Mutating a helical minibinder against an AbiJ N-terminal domain-containing protein

The binder covers an elongated, mostly helical surface of its target, an AbiJ N-terminal domain-containing protein from Enterobacteriaceae. This surface mixes aliphatic and aromatic side chains with polar and charged ones, and the 82-residue minibinder lays two helices across it. All structures and outcomes here come from structure prediction rather than measurement, so real binding may differ.

Target sequence: MLNKVSQINLAKILAEKFNEGDWQELFAVTDCEDVPEGLNQFYRHVHWDNPELKGVAIAAIESTLARDADNLSKIWALDNVQRFISIAILSYSMNKEHCESERAKKCFGSTSEKCK

Starting binder sequence: SMSKLEQAKIFLKKAKKRKAYVKRKSKEFKEELEEAKEEGDEDEIKDLEKILKYGKKRLSKIQTVINILKLQIEILKIQQAQ

Computed backbone of the complex, before any changes:
Amino acid sequence: MLNKVSQINLAKILAEKFNEGDWQELFAVTDCEDVPEGLNQFYRHVHWDNPELKGVAIAAIESTLARDADNLSKIWALDNVQRFISIAILSYSMNKEHCESERAKKCFGSTSEKCK
Amino acid sequence: SMSKLEQAKIFLKKAKKRKAYVKRKSKEFKEELEEAKEEGDEDEIKDLEKILKYGKKRLSKIQTVINILKLQIEILKIQQAQ
Repeated sequence: MLNKVSQINLAKILAEKFNEGDWQELFAVTDCEDVPEGLNQFYRHVHWDNPELKGVAIAAIESTLARDADNLSKIWALDNVQRFISIAILSYSMNKEHCESERAKKCFGSTSEKCK
Repeated sequence: SMSKLEQAKIFLKKAKKRKAYVKRKSKEFKEELEEAKEEGDEDEIKDLEKILKYGKKRLSKIQTVINILKLQIEILKIQQAQ
């Protein structure tokens, strides 16, 4: 079973990356569609990207993982989960972030990417 | 051939080292900013503020990758134990 810190970490990542359809798919494949129904305005928080979303997402993930030991594997196997993980690692590796200062780019961008 | 678990651990170690580097350089630039403020060097102040802004963005991205890699490592350990 995923430890508490890792459950919170997973929930925060999903809260940041998932739209309403992604959450609906997660609860469908885990047979936990009742979980967001028991939370205060879960899909409204997702739709508006409210600051409360992280807290309700933590509660939702805790409930889903507690219901069935296989739910972690079902969530991790979702295509959208695996895709965003790959994109995040690739984006970090390629350092595509805009920089207004050439001095900052040389100090943080180039040095950090080349120091291995 | 290196396992996915071993690769994730290596990437995590490298990401943590990069985070430490960016944090150290950001602290050095904050000290330079205070000196520029004392001297009233407005052009240097503006440049250092841009540098620090970029450093914050870089740290946020590195932290996200660290969090993902920690999670991936924990899940891989669970899968290997089954």

Mutations always refer to the binder. Each design is made from the best design so far, initially the starting binder, and its mutations carry forward only if it ranks better.

What does K25N+Y54A+L71A+E74D do to the starting binder?

Result: The design ranks far worse, with no reliable predicted placement. Originally, binder Tyr54 hydrogen-bonds to target Asn95 and lies against Cys99, Ala104 and Phe108, while binder Leu71 meets target Ser6, Leu10 and Trp76. Shrinking both to alanine probably undermines helix 2, although no mutation is tested alone.

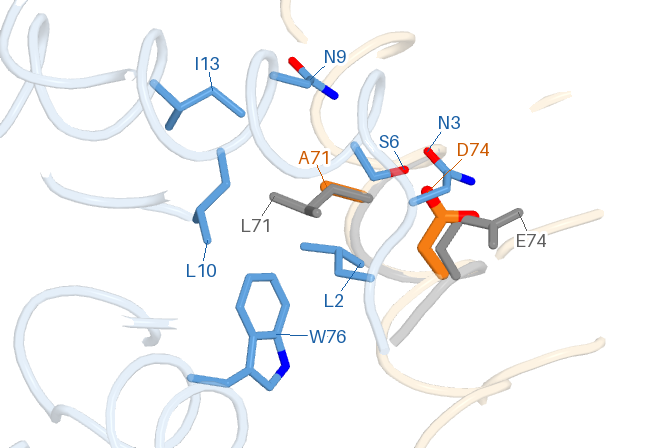
L71A+E74D is laid onto the earlier pose near target Leu2, Ser6, Leu10 and Trp76, with old side chains gray, new ones orange and target residues blue. In every panel, a dashed line is a polar contact in that particular model; the text counts only contacts that most of the models share.

How does K14L+L48F+I51T+I62L fare?

Result: It is predicted to be neutral. On helix 2, Thr51 gives up isoleucine's contact with target Phe108 but hydrogen-bonds to Ser101. Binder Phe48 leans on target Arg103, which loses its salt bridge to binder Glu32. Gains and losses may cancel.

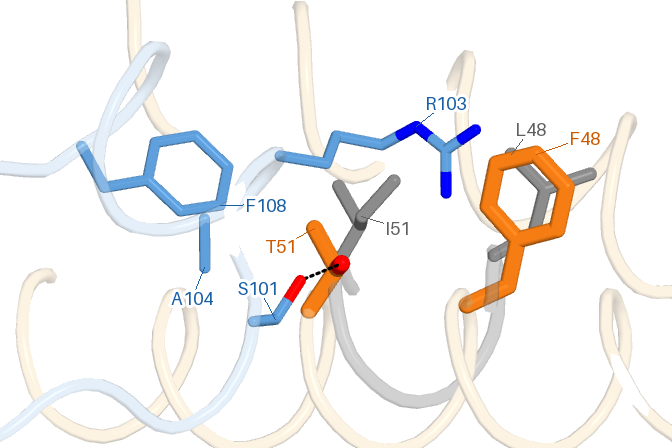
I51T+L48F is shown with target Ser101, Arg103, Ala104 and Phe108.

What follows from R18Y+L48Q+E74D?

Result: The ranking hardly moves. On helix 1, Tyr18 retains the contact with target Tyr92 and adds Thr111, Cys115 and a hydrogen bond to the Phe108 backbone. Binder Asp74 hydrogen-bonds to target Ser6, but binder Ile51 leaves target Phe108. Added contacts need not improve a design.

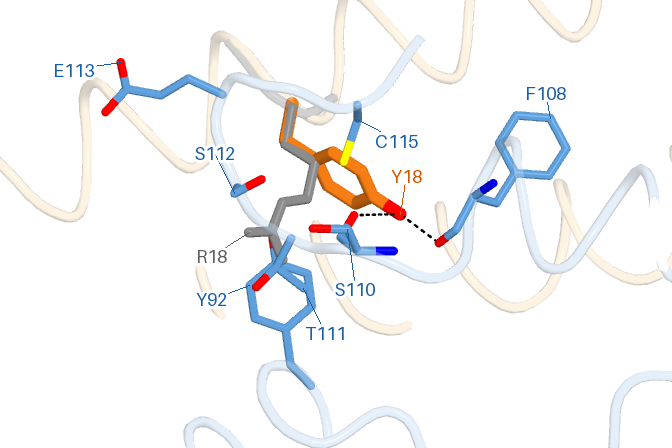
R18Y is shown with target Tyr92, Phe108, Thr111 and Cys115.

How does A15V+R18Q+Y21M+L71Q compare?

Result: It is predicted to be strongly deleterious, and no dependable complex emerges. Binder Ala15 and Tyr21 start at the fringe of the interface, whereas Arg18 contacts target Tyr92. A plausible cause is L71Q, which puts a polar amide where leucine covers target Leu10 and Trp76.

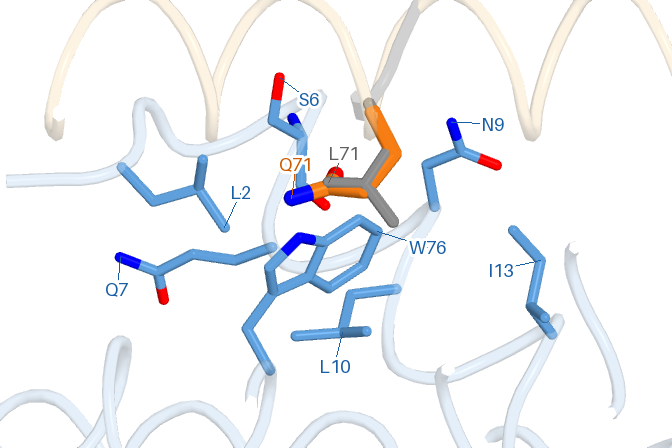
L71Q is laid onto the earlier pose beside target Ser6, Leu10 and Trp76.

What happens with A8L+K57E+L71K?

Result: This design ranks far worse. The binder shifts, and its Lys71 lies against target Leu72 instead of Ser6, Leu10 and Trp76. Binder Arg58 also loses target Asn95. The other mutated positions make little contact, so the cost of burying a charge at 71 is the likeliest explanation.

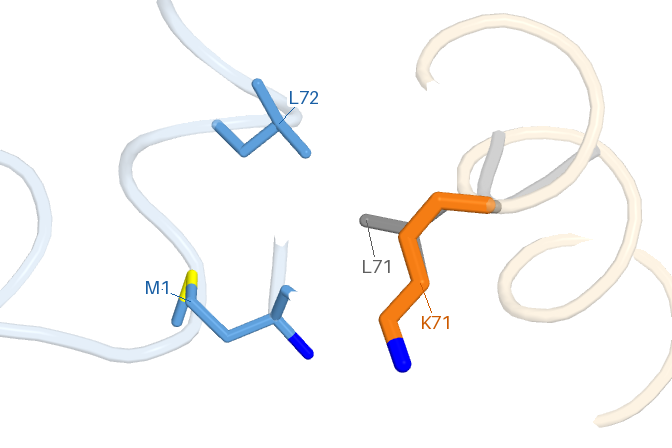
L71K is shown near target Met1 and Leu72, with the designs overlaid.

Where does R18K+G55A+K57N+N67D rank?

Result: It ranks about level with the start. Binder Lys18 trades contact with target Tyr92 for a hydrogen bond to the Ser110 backbone. Target Phe108 gains the methyl group of binder Ala55 but loses binder Ile51, apparently an even exchange.

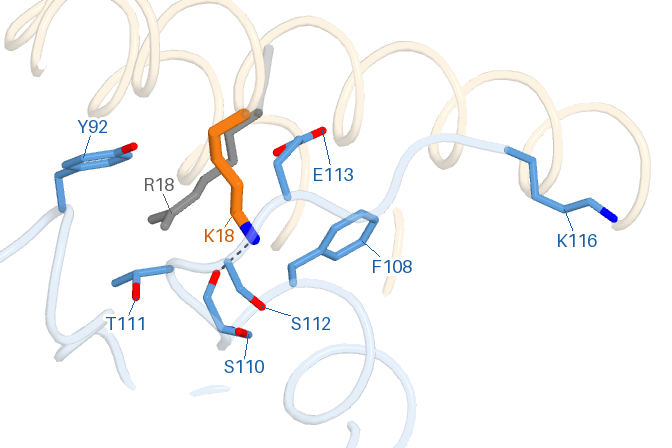
R18K is shown with target Tyr92, Phe108 and Ser110.

What is the effect of Y21N+D47E+R58G+I78V?

Result: Predicted binding is essentially unchanged. Binder Gly58 loses arginine's hydrogen bond to target Asn95, and binder Glu47 lacks aspartate's salt bridge to target Arg103. Binder Val78 reaches target Met1 and Leu72 as well as Leu2. Either those polar links matter little or nonpolar gains offset them.

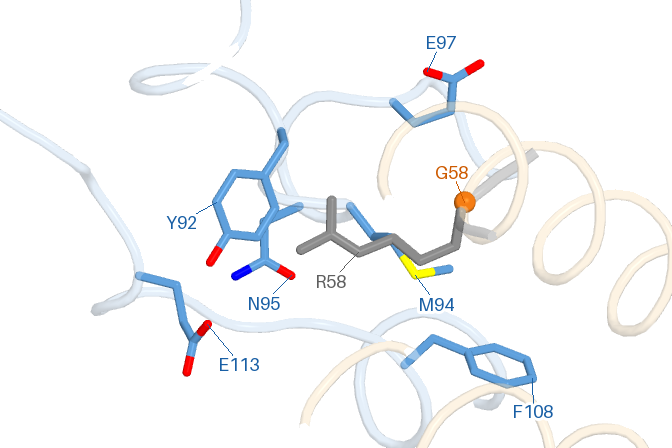
R58G is shown with target Tyr92, Met94 and Asn95.

How does A15K+G55R fare?

Result: The pair is predicted to be neutral. Binder Lys15 rests on target Tyr92, which alanine only grazes, while binder Arg55 finds no lasting partner. The binder shifts and helix 1 loses contacts with target Cys107 and Phe108. The contacts do not explain why this costs so little.

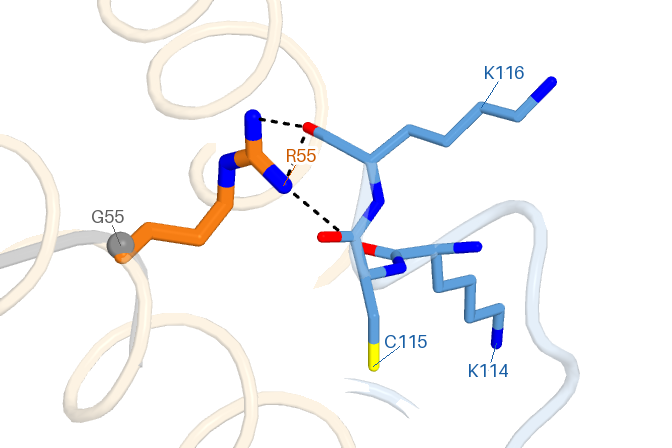
G55R is shown near target Lys114, Cys115 and Lys116, with the designs overlaid.

What does D47T+R58V+I75L do?

Result: It is predicted to weaken binding. Binder Thr47 loses aspartate's links to target Ser101 and Arg103, and binder Val58 loses target Asn95, while position 75 keeps its partners. Since glycine is tolerated at 58, losing arginine seems an insufficient explanation. Threonine and valine are both beta-branched and may also destabilize helix 2.

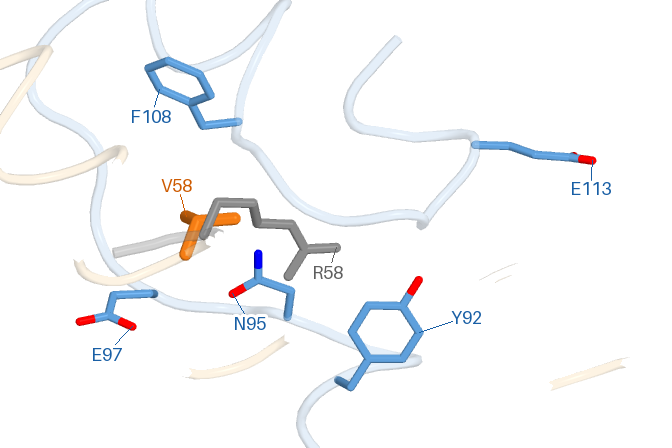
R58V is shown with target Tyr92, Asn95 and Phe108.

How does S26T+F29W+V65I compare?

Result: It ranks about the same as the start. On helix 1, the bulkier Trp29 loses phenylalanine's contacts with target Cys107 and Phe108. On helix 2, Ile65 adds target Ala88, and binder Glu74 gains hydrogen bonds to target Asn3 and Ser6, possibly compensating.

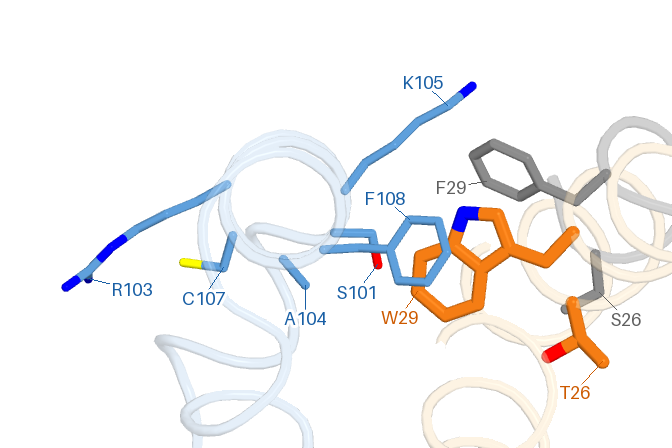
F29W+S26T is shown with target Arg103, Cys107 and Phe108.

What comes of F29M+K50R+G55A?

Result: Little change in binding is predicted. Binder Met29 keeps target Cys107 but not Phe108, which the new methyl of binder Ala55 now meets. Binder Arg50 remains peripheral. Nonpolar contact seems to be redistributed rather than increased.

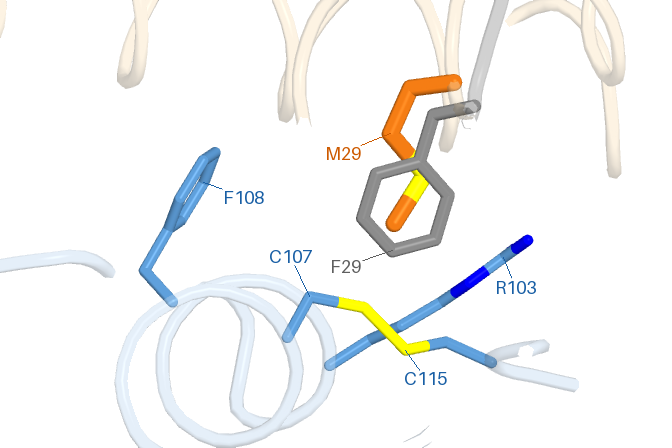
F29M is shown with target Cys107 and Phe108.

Where does A15V+R58F rank?

Result: It ranks better and becomes the best design so far. Binder Phe58 gives up arginine's hydrogen bond to target Asn95 and sets its ring among Tyr92, Asn95 and Phe108. Binder Val15 and Phe11 also close against target Tyr92. A nonpolar shell around the target's aromatic rings plausibly explains the gain, though neither mutation is isolated. Both carry forward.

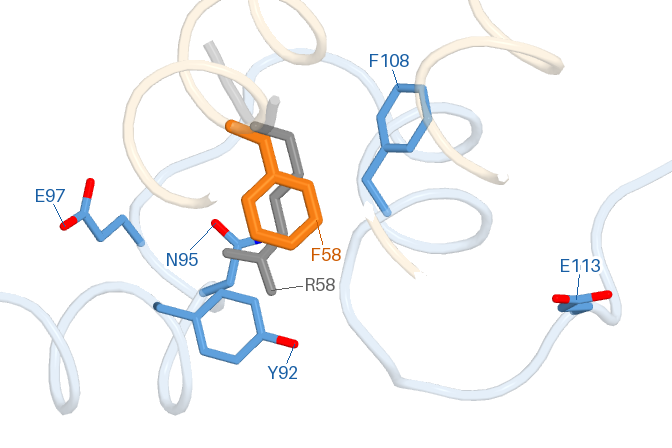
R58F is shown with target Tyr92, Asn95 and Phe108.

What happens with I51Q+I78V?

Result: These mutations are predicted to be neutral. The polar binder Gln51 loses isoleucine's close fit against target Arg103, Ala104 and Phe108. At the other end of helix 2, Val78 keeps target Leu2 and adds Leu72. As with threonine earlier, position 51 appears tolerant.

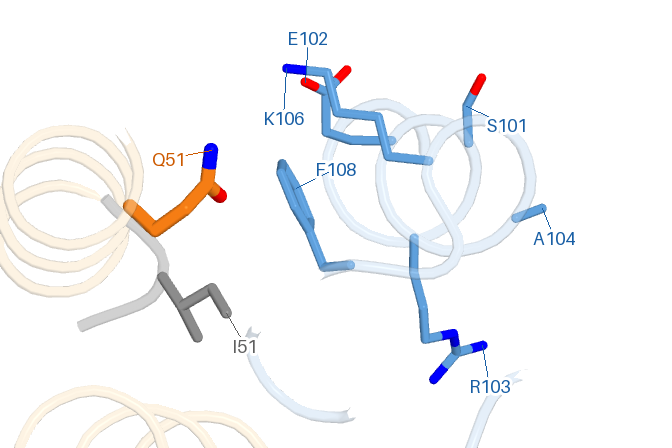
I51Q is shown with target Glu102, Arg103, Ala104 and Phe108.

How does K25I+K61P fare?

Result: It ranks worse than the best design so far. Binder Ile25 adds contact with target Cys107, but binder Pro61 loses lysine's hydrogen bond to target Ser91, and binder Phe58 parts from target Tyr92. Proline cannot donate a backbone hydrogen bond, so it may distort the middle of helix 2.

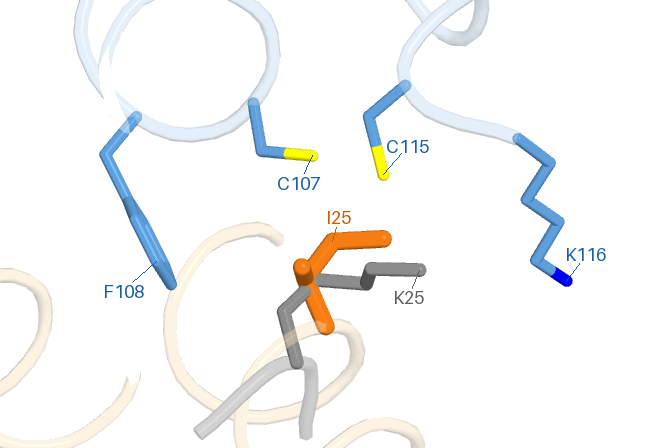
K25I is shown with target Cys107 and Phe108.

What is the effect of V22T+Y54F+T64L?

Result: The combination is predicted to strengthen binding, and all three mutations carry forward. Binder Thr64 only brushes target Phe84 and Ala88, whereas the longer leucine settles against Ile13 and Ala88. Binder Phe54 loses tyrosine's hydrogen bond to the target Asn95 backbone, but its ring stays on Cys99 and Phe108. Binder Thr22 retains target Phe108. Fuller nonpolar coverage at 64 is a likely contributor.

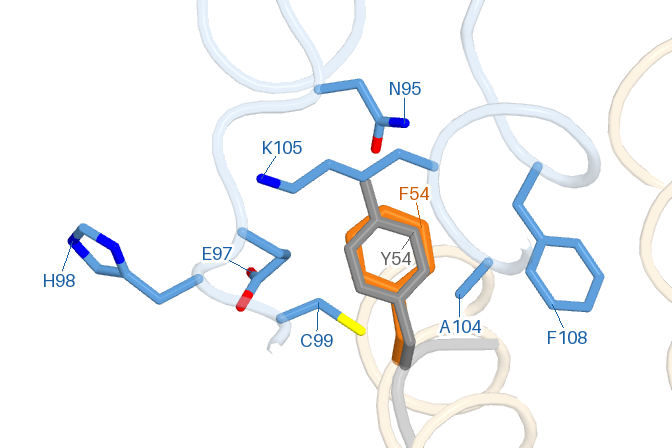
Y54F is shown with target Asn95, Glu97, Cys99 and Phe108.

How does F29V+L48Y+F58N+L71H compare?

Result: It ranks far worse. The binder adopts a different placement, with its Asn58 away from target Tyr92 and Asn95 and its Val29 off the interface. Binder His71 leaves target Leu10 and Trp76 for Leu72, and binder Tyr48 meets target Lys96. Making both 58 and 71 polar probably removes hydrophobic anchors that set the orientation.

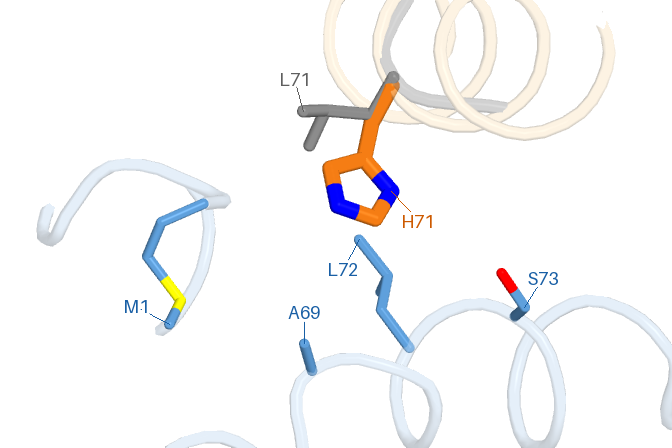
L71H is shown near target Ala69, Leu72 and Ser73, with the designs overlaid.

What does R18N+N67K+L71I+I75V do?

Result: It is predicted to be beneficial, and the mutations are kept. Binder Asn18 hydrogen-bonds to target Tyr92 and the Gly109 backbone, while binder Lys67 stays against target Asn9 without the earlier hydrogen bond. Binder Ile71 retains target Leu10 and Trp76, and binder Val75 retains target Leu72 and Trp76. Binder Leu64 and Ile68 gain target Phe84 and Trp76, respectively. The benefit may come from pairing new hydrogen bonds with a rearranged but still aliphatic face.

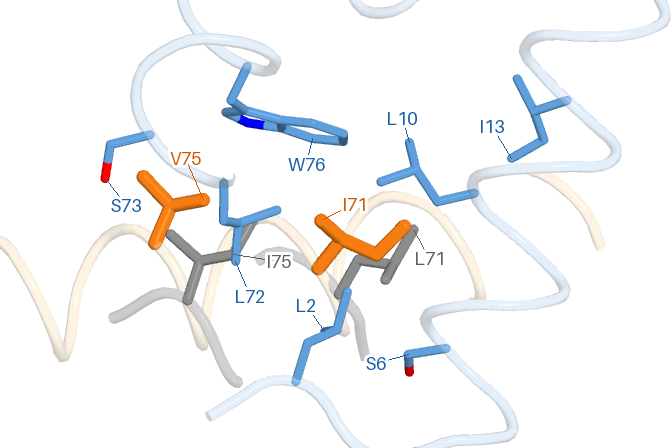
L71I+I75V is shown with target Leu10, Leu72 and Trp76.

The best design overall carries A15V+R18N+V22T+Y54F+R58F+T64L+N67K+L71I+I75V and ranks far better than the start.

Final binder sequence: SMSKLEQAKIFLKKVKKNKAYTKRKSKEFKEELEEAKEEGDEDEIKDLEKILKFGKKFLSKIQLVIKILKIQIEVLKIQQAQ

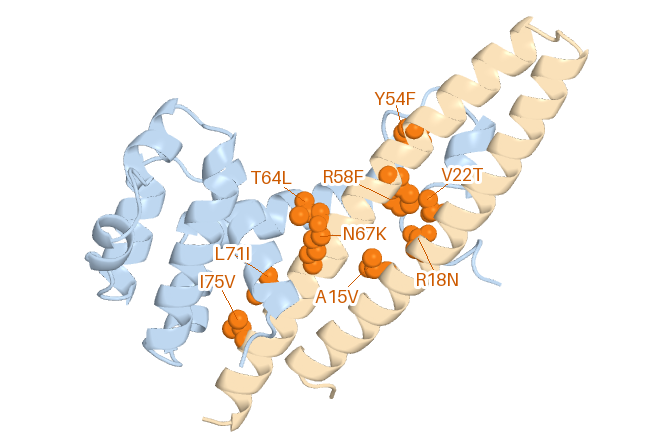
The final complex is shown with the target pale blue, the binder pale orange and side chains that differ from the start as orange spheres.

Against this target, the predictions favor covering two hydrophobic regions. The first, around target Leu10, Ile13, Trp76 and Phe84, suits aliphatic side chains at binder positions 64, 68, 71 and 75. Position 71 gives the most consistent signal: leucine and isoleucine fit, whereas every design with alanine, glutamine, lysine or histidine there ranks far worse, always alongside other mutations.

The second, around target Tyr92 and Phe108, favors aromatic rings at binder positions 54 and 58, supported by nonpolar residues at 11, 15, 62 and 65. At its rim, binder Asn18 and Lys61 supply hydrogen bonds, and acidic binder residues 32, 44 and 47 face target Arg103. Binder positions 18, 29, 51 and 78 tolerate some variation. The predictions argue against a tiny or polar residue at 71 and, more tentatively, against proline within helix 2 or beta-branched replacements at 47 and 58 together.